# Reading an antibody interface on a nuclear transport factor 2 family protein

The surface this antibody covers is a helical face and its neighboring loops, mixing charged and hydrophobic side chains. It belongs to a nuclear transport factor 2 family protein from a Deltaproteobacteria bacterium.

Target: MSAHEELKRATDQILAAASKGDFGPLVTALDDEVEVFSEDVPYRFDGRESYLAFLQIAAAGAESTTISFHQSSCRAISETTGVINSYHRLAATPKGGGMPRVQCGRTTLVLAKRGSQWKIVSAHFSPLPKE

Starting antibody Fv: VH: DVQLQESGPSLVKPSQTLSLTCSVTGDSRTQSLWSWIRKFPGNRLEYMGYVIMRDLIAYNPSLKSRISITRDTSKNQYYLDLNSVTTEDTATYYCANTRRSYWGQGTLVTVSA VL: DIVLTQSPATLSVTPGNSVSLSCRASQSVGDFLHWYQQKSHESPRLLIKFADEQASGIPSRFSGSGSGTDFTLSINSVETEDFGMYFCQQVFTENRTFGGGTKLEIK

Here is the predicted structure of the unmutated complex.
């Protein structure tokens, strides 16, 4: 199986689970030393543990959260390095009900192959620019 | 090279507020978990809570009604306030970034009349 | 709330022998489990991060294994400086609970 096919399979599982509100595969795929820029905070997160903690805090205010990915591109730029670019739609339903809040943006994931596993080593989430 | 140091009173009376400061020196430019952890007599560790940045905070549910953790990034310090203490709050208190294995030396706080 | 059960509570060992310490989680934590050593009058010291990765500066005689609910810390050829308390901690949930500890003592 080519590096592109492996990378696409690994990332498709992560993205499909997230679209159903299951972020377990994403968290498992994060490298221990991952760096993450999130669109809601000004500074990068240092490590998988810190980003998981942020996700847990963000989720505590919502009854449900899903993130869908659109027009995803998957590029294996070497046998062990790959990049995913997508547009995302984050939908969060507040606790107590009400209309879901929707934020659209752009996602870049950089992955490195560690042994037989593709790990996310860098992630960037940014809002759509204004015209 | 990062170092953490706890400071505050070693003796607090029941019903008062226990207030501790963690001073961080060295490189702390990233968004990491800054935790408070305590060790009871009998070698039990209890996670108390953490702060990321200024305002992303989580608490141990058993303490949530009386705990506050805050951070002052300009002073590179973060703080623990524990209200309405009892003798059961007697413990050694640590501030820590556990993933990086940065721990303060710990400060024993005794709660007694 | 995830409960971590460490066994045995106390483990007596002659230096030079190898031991294994168990940590069992009440529900899956993936690989989000750390191991710490705490000697008398010292702060805890991270030994193993994320179930099986040695922390920086930790001797190779310490190793970790497991995932999900069952985790093991192994110490090959225990040295006299290894006596003290050993704790597991899950870092999967906001309340990052510790196990009750295993005391490693001589003989």
């Amino acid at each position: 199986m080519s590096a592109h096919e492996e990378l696409k399979r690994a990332t498709d599982q992560i993205l499909a689970a997230a679209s159903k509100g299951d972020f377990g595969p994403l968290v498992t795929a994060l490298d221990d030393e991952v760096e993450v820029f999130s669109e809601d905070v000004p500074y990068r997160f240092d490590g998988r543990e810190s980003y998981l903690a942020f996700l847990q805090i963000a989720a505590a205010g919502a009854e449900s959260t899903t993130i869908s990915f659109h027009q995803s591109s998957c590029r294996a730029i070497s046998e062990t390095t790959g990049v995913i670019n997508s547009y995302h739609r984050l939908a969060a339903t507040p606790k107590g009900g009400g209309m879901p809040r929707v934020q659209c943006g752009r996602t870049t994931l950089v992955l490195a192959k560690r042994g037989s596993q593709w790990k996310i080593v860098s992630a960037h989430f940014s809002p759509l620019p204004k015209e | 090279d990062v170092q953490l140091q706890e400071s505050g009173p070693s003796l607090v009376k029941p019903s008062q507020t226990l207030s501790l400061t963690c001073s961080v020196t060295g490189d702390s430019r990233t968004q990491s978990l800054w935790s408070w952890i305590r060790k009871f007599p009998g070698n039990r560790l209890e996670y108390m809570g953490y702060v990321i940045m200024r305002d992303l905070i989580a608490y141990n549910p058993s303490l949530k009604s009386r705990i506050s953790i805050t951070r002052d990034t300009s002073k590179n310090q973060y703080y623990l306030d524990l209200n309405s203490v009892t003798t059961e709050d007697t413990a050694t208190y640590y501030c820590a970034n556990t993933r990086r294995s940065y721990w303060g030396q710990g400060t024993l706080v005794t709660v007694s009349a | 709330d995830i409960v971590l059960t460490q066994s045995p509570a106390t483990l007596s060992v002659t230096p030079g022998n190898s031991v294994s310490l168990s940590c069992r989680a009440s529900q899956s934590v993936g690989d989000f489990l750390h191991w710490y050593q705490q000697k008398s009058h010292e702060s805890p010291r991270l030994l193993i991060k994320f179930a099986d990765e040695q922390a920086s500066g930790i001797p190779s005689r310490f190793s970790g294994s497991g995932s999900g609910t069952d985790f093991t810390l192994s110490i090959n050829s225990v040295e006299t400086e290894d006596f003290g308390m050993y704790f597991c901690q899950q870092v999967f949930t906001e309340n990052r609970t510790f196990g009750g500890g295993t005391k490693l003592e001589i003989k």

None of these binders has been made or assayed, so every structure and outcome is computed. Binder residues carry HC (heavy chain) or LC (light chain), numbered sequentially along each chain; unprefixed residues are the target's. Each round is compared with the reference, the best design so far.

## Round 1

HC Gln31 lies against Tyr43, Arg44 and Phe45, and HC Leu56 against Phe54 and Ile57. Does swapping HC Gln31 to Ile and HC Leu56 to Met make the binder stickier?

No, it is predicted to be less sticky. No reliable pose emerges, so contacts cannot explain why.

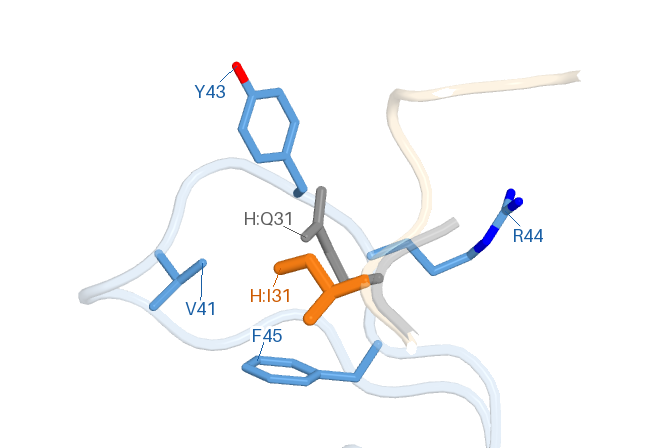
HC Gln31 to Ile near Tyr43, Arg44 and Phe45, with the old side chain gray, the new orange and the target blue. These views use one predicted model apiece and draw its polar contacts as dashes; only those that persist from model to model count as bonds in the text.

## Round 2

HC Ser32 grazes Asp46 and Ser50. How is binding affected by HC Ser32 to Arg?

Hardly at all, in the prediction, and the reference stands. Arginine forms a salt bridge with Asp46, but LC Lys49 loses one with Glu33, perhaps offsetting it.

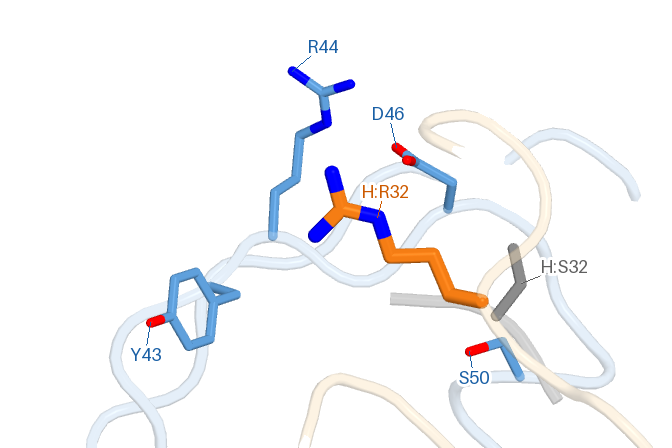
HC Ser32 to Arg, with Asp46 and Ser50.

## Round 3

HC Tyr50 touches Ala53 and Ile57, HC Leu56 meets Phe54 and Ile57, HC Arg100 pairs with Glu33 and Asp46, and LC Glu53 faces Asp32. With HC Tyr50 to Pro, HC Leu56 to Tyr, HC Arg100 to Met and LC Glu53 to Gln, is binding increased, decreased or unchanged?

Predicted binding decreases. The placement is too uncertain to read, though proline could distort the backbone and methionine cannot form salt bridges.

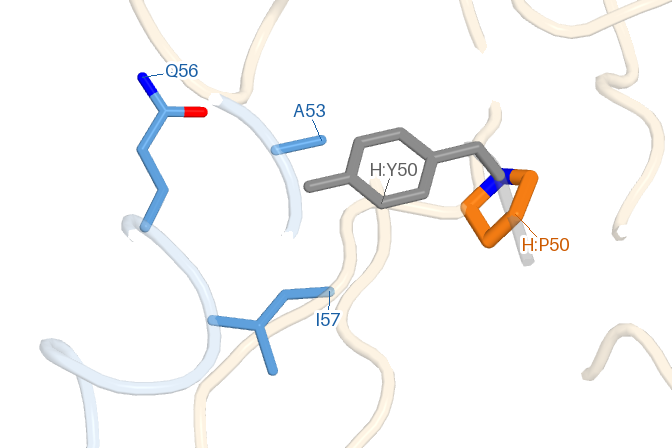
HC Tyr50 to Pro, overlaid on the earlier pose, with Ala53, Gln56 and Ile57.

## Round 4

LC Val91 rests against Glu49. Does LC Val91 to Leu compromise binding?

No, it strengthens predicted binding, and this becomes the reference. Leucine keeps that contact while its backbone hydrogen-bonds to Gln56. The longer side chain may seat the loop better.

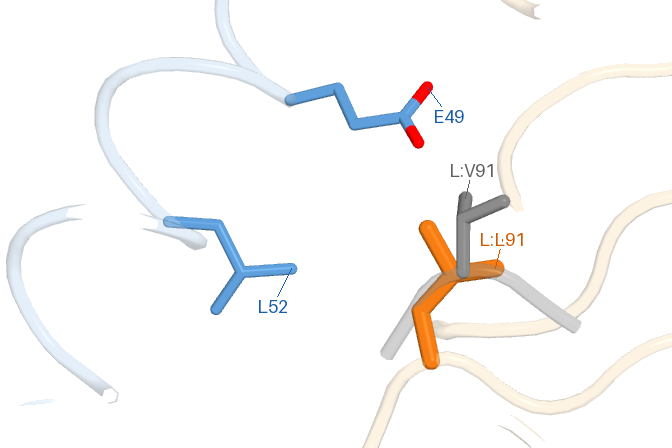
LC Val91 to Leu, with Glu49 and Leu52.

## Round 5

LC Phe50 covers Arg48, Glu49 and Leu52. Does LC Phe50 to Gln reduce affinity?

Yes, predicted affinity drops. Glutamine touches Asp32 and hydrogen-bonds to Arg48, but leaves Glu49 and Leu52. One polar bond apparently cannot replace the ring's broad packing.

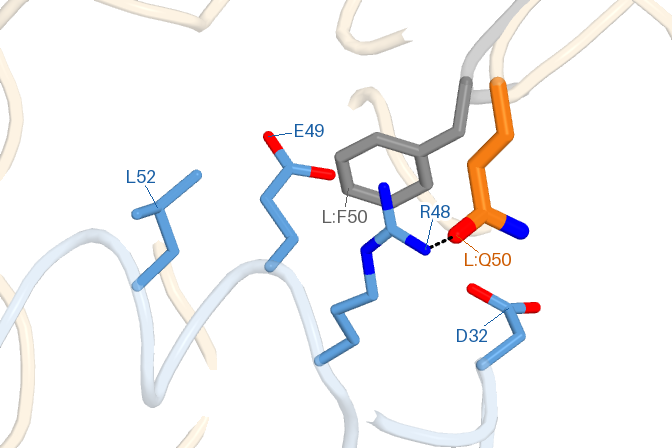
LC Phe50 to Gln, with Asp32, Arg48, Glu49 and Leu52.

## Round 6

LC Asp31 and LC Glu53 pair with Arg48, while LC His34 and LC Leu91 contact Glu49. Do LC Asp31 to Asn, LC His34 to Lys, LC Glu53 to Lys and LC Leu91 to Gln render the binder less effective?

Yes, it is modelled as less effective. The lysines pair with Glu49 and Asp32, but both bridges to Arg48 vanish and HC Tyr50 loses its hold. Those losses may outweigh the gains, though no swap is isolated.

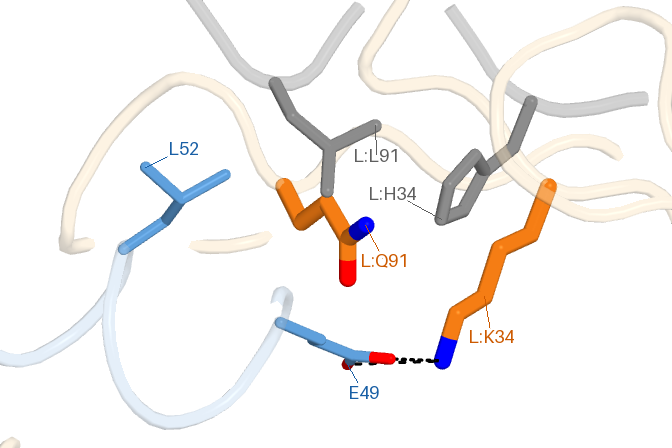
LC Leu91 to Gln and LC His34 to Lys, with Glu49 and Leu52.

## Round 7

HC Leu56 now nestles against Val41, Phe45 and Phe54; LC Glu53 pairs with Arg48 near Asp32. Do HC Leu56 to Asp and LC Glu53 to Asp make the binder stickier?

No, the prediction is less sticky. HC Asp56 touches only Ile57, and LC Asp53 loses Arg48 while remaining near a like charge. A charge probably suits the hydrophobic patch poorly, but either swap could be responsible.

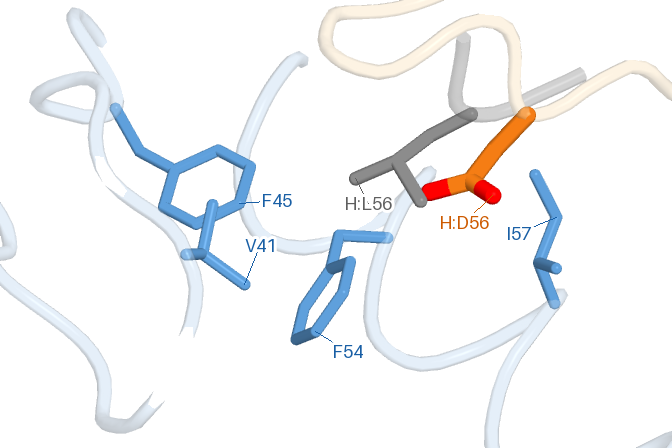
HC Leu56 to Asp, with Val41, Phe45, Phe54 and Ile57.

## Round 8

HC Arg54 only brushes Tyr43. How does binding respond to HC Arg54 to Tyr?

Predicted binding holds steady, so arginine stays. The new ring lies against Tyr43, but HC Leu56 slips off Phe54, possibly an even trade.

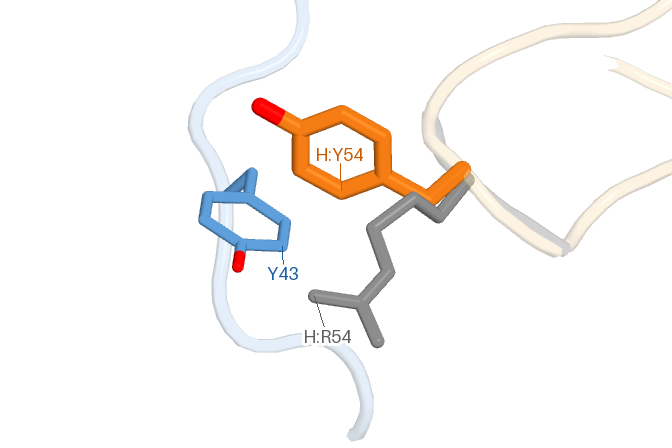
HC Arg54 to Tyr, with Tyr43.

## Round 9

HC Thr98 scarcely reaches Glu49. Does HC Thr98 to Asn increase binding, decrease it or leave it unchanged?

Computed binding increases, giving a new reference. Asparagine presses against Glu49 and hydrogen-bonds to it, probably because its amide reaches farther than threonine's hydroxyl.

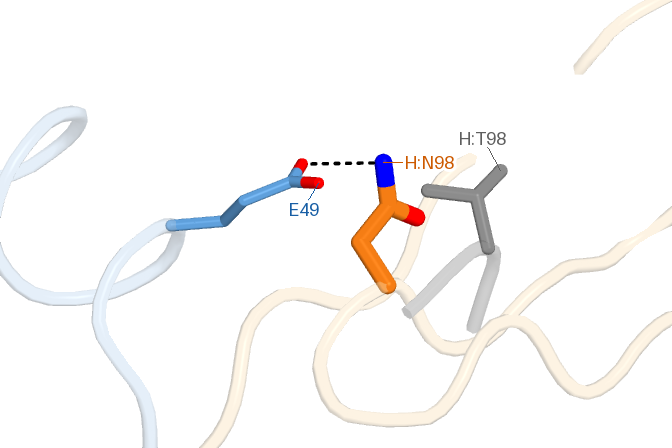
HC Thr98 to Asn, with Glu49.

## Round 10

HC Met53 contacts Tyr43 and Phe45. Is binding compromised by HC Met53 to Gln?

No, predicted binding is intact, and the reference is unchanged. Glutamine keeps only Tyr43, suggesting the Phe45 contact adds little here.

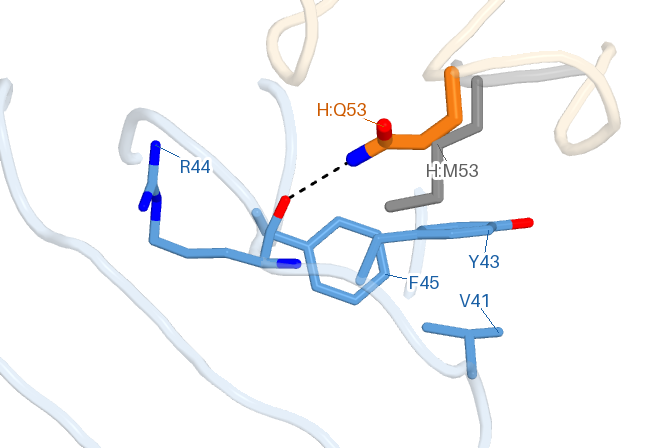
HC Met53 to Gln, with Tyr43 and Phe45.

## Round 11

HC Gln31 touches Arg44 and bonds backbone to backbone with Asp46; HC Tyr50 leans on Ala53 and Ile57. Do HC Gln31 to Asn and HC Tyr50 to Asn lower affinity?

No, predicted affinity rises, and both enter the reference. HC Asn31 hydrogen-bonds to the Arg44 backbone, while HC Asn50 makes no lasting contact. HC Leu33 and HC Ile52 gain packing on the helix, although HC Asn98 loses its hydrogen bond. Smaller side chains may let neighbors settle, but the credit cannot be divided.

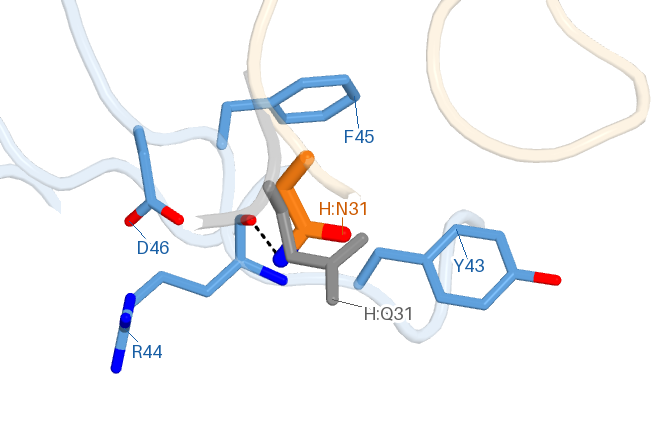
HC Gln31 to Asn, with Arg44 and Asp46.

## Round 12

HC Met53 now touches just Tyr43. In this setting, does HC Met53 to Gln leave the binder less effective?

No, it is modelled as about equally effective, and methionine stays. Glutamine, similar in length, makes the same contact.

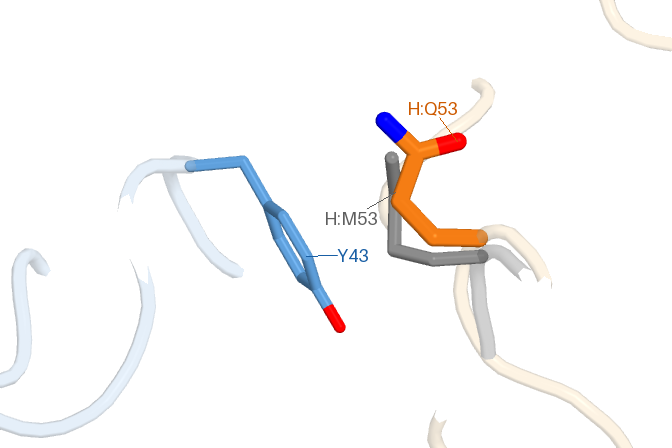
HC Met53 to Gln, with Tyr43.

## Round 13

HC Arg29 pairs with Glu35 and Asp46, HC Asn31 bonds to Arg44, HC Ser32 skims Asp46, and HC Ile52 meets Phe45, Ser50, Ala53 and Phe54. Do HC Arg29 to Asn, HC Asn31 to His, HC Ser32 to Asn and HC Ile52 to Val make the binder stickier?

No, it is expected to be less sticky. HC Asn29 loses the salt bridges, HC His31 the hydrogen bond, and HC Val52 the Ser50 contact. Any of these could contribute.

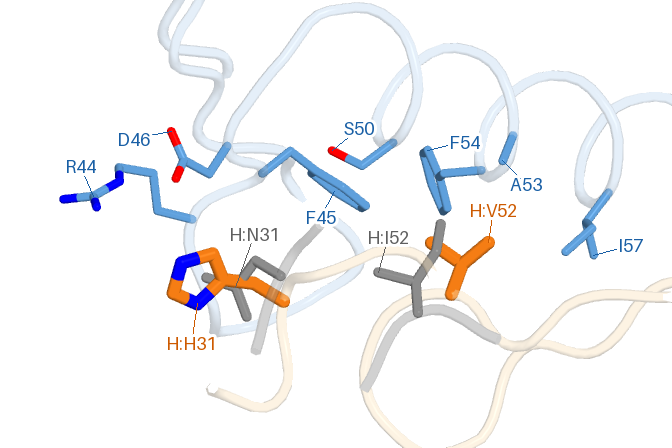
HC Ile52 to Val and HC Asn31 to His, with Arg44, Phe45, Ser50 and Phe54.

## Round 14

HC Ile57 lightly touches the target's Ile57. How is binding affected by HC Ile57 to Thr?

It isn't, really, in the prediction, so the reference holds. Threonine is just as peripheral, which probably explains the tolerance.

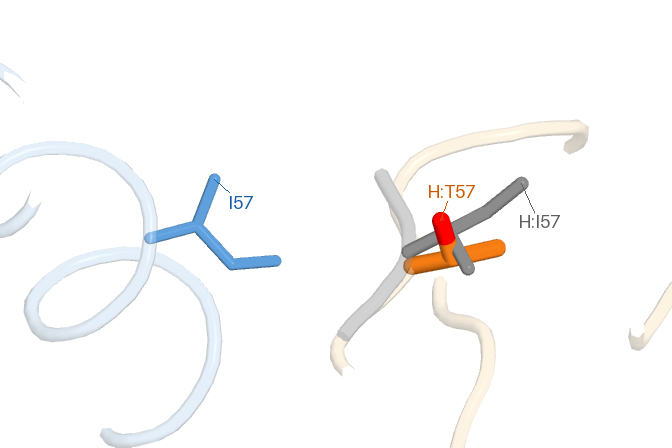
HC Ile57 to Thr, with the target's Ile57.

## Round 15

HC Met53 touches Tyr43, HC Ile57 grazes Ile57, LC Phe32 meets Val27, and LC Glu53 pairs with Arg48 and Lys119 beside Asp32. With HC Met53 to Gln, HC Ile57 to Thr, LC Phe32 to Leu and LC Glu53 to Leu, is binding increased, decreased or unchanged?

Predicted binding increases, and all four are kept. HC Gln53 spans Val41, Tyr43 and Phe45, hydrogen-bonding to the Tyr43 backbone. LC Leu32 adds Leu52, and LC Leu53 gives up its salt bridges but contacts Asp32 without repulsion. Both HC swaps are neutral alone, so the gain probably involves the LC swaps or the combination.

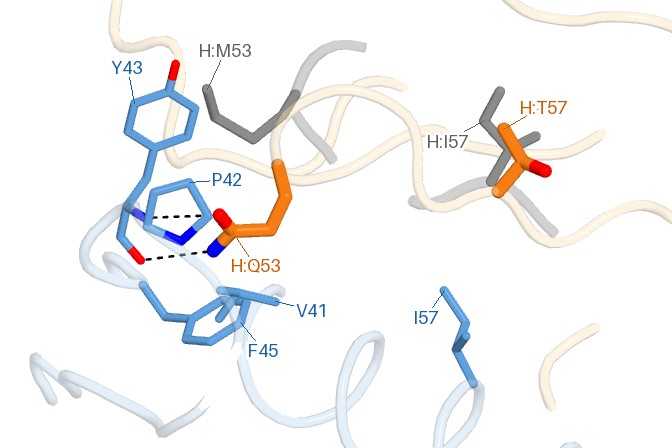
HC Met53 to Gln and HC Ile57 to Thr, with Val41, Tyr43, Phe45 and Ile57.

## What this target wants

Round 15 gives the best design, predicted to bind far better than the start, with a confidently modelled interface.

Final design: VH: DVQLQESGPSLVKPSQTLSLTCSVTGDSRTNSLWSWIRKFPGNRLEYMGNVIQRDLTAYNPSLKSRISITRDTSKNQYYLDLNSVTTEDTATYYCANNRRSYWGQGTLVTVSA VL: DIVLTQSPATLSVTPGNSVSLSCRASQSVGDLLHWYQQKSHESPRLLIKFADLQASGIPSRFSGSGSGTDFTLSINSVETEDFGMYFCQQLFTENRTFGGGTKLEIK

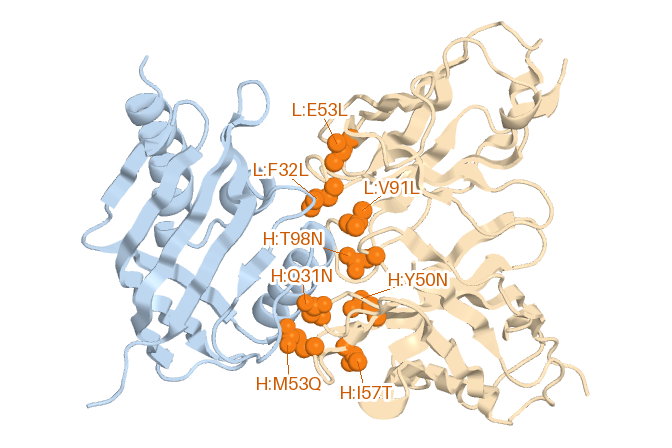
The final complex, target pale blue and binder pale orange, with changed side chains as orange spheres.

The predictions favor surrounding Glu49 with both polar partners (LC His34, LC Arg96, HC Asn98) and packing side chains (LC Phe50, LC Leu91). The evidence from single swaps is clearest for HC Asn98, LC Phe50 and LC Leu91.

The favored design also meets Arg48 with acidic LC Asp31 and Gln56 with LC hydrogen bonds. Hydrophobic HC Ile52 and HC Leu56 cover Phe54, and LC Leu32 covers Val27 and Leu52. The amide-bearing HC Asn31 and HC Gln53 follow the loop from Val41 to Asp46.

The predictions argue against trading LC Phe50 for glutamine and, less certainly, against charging HC position 56 or stripping Arg48 of its acidic partners. An added salt bridge need not improve predicted binding when other contacts give way.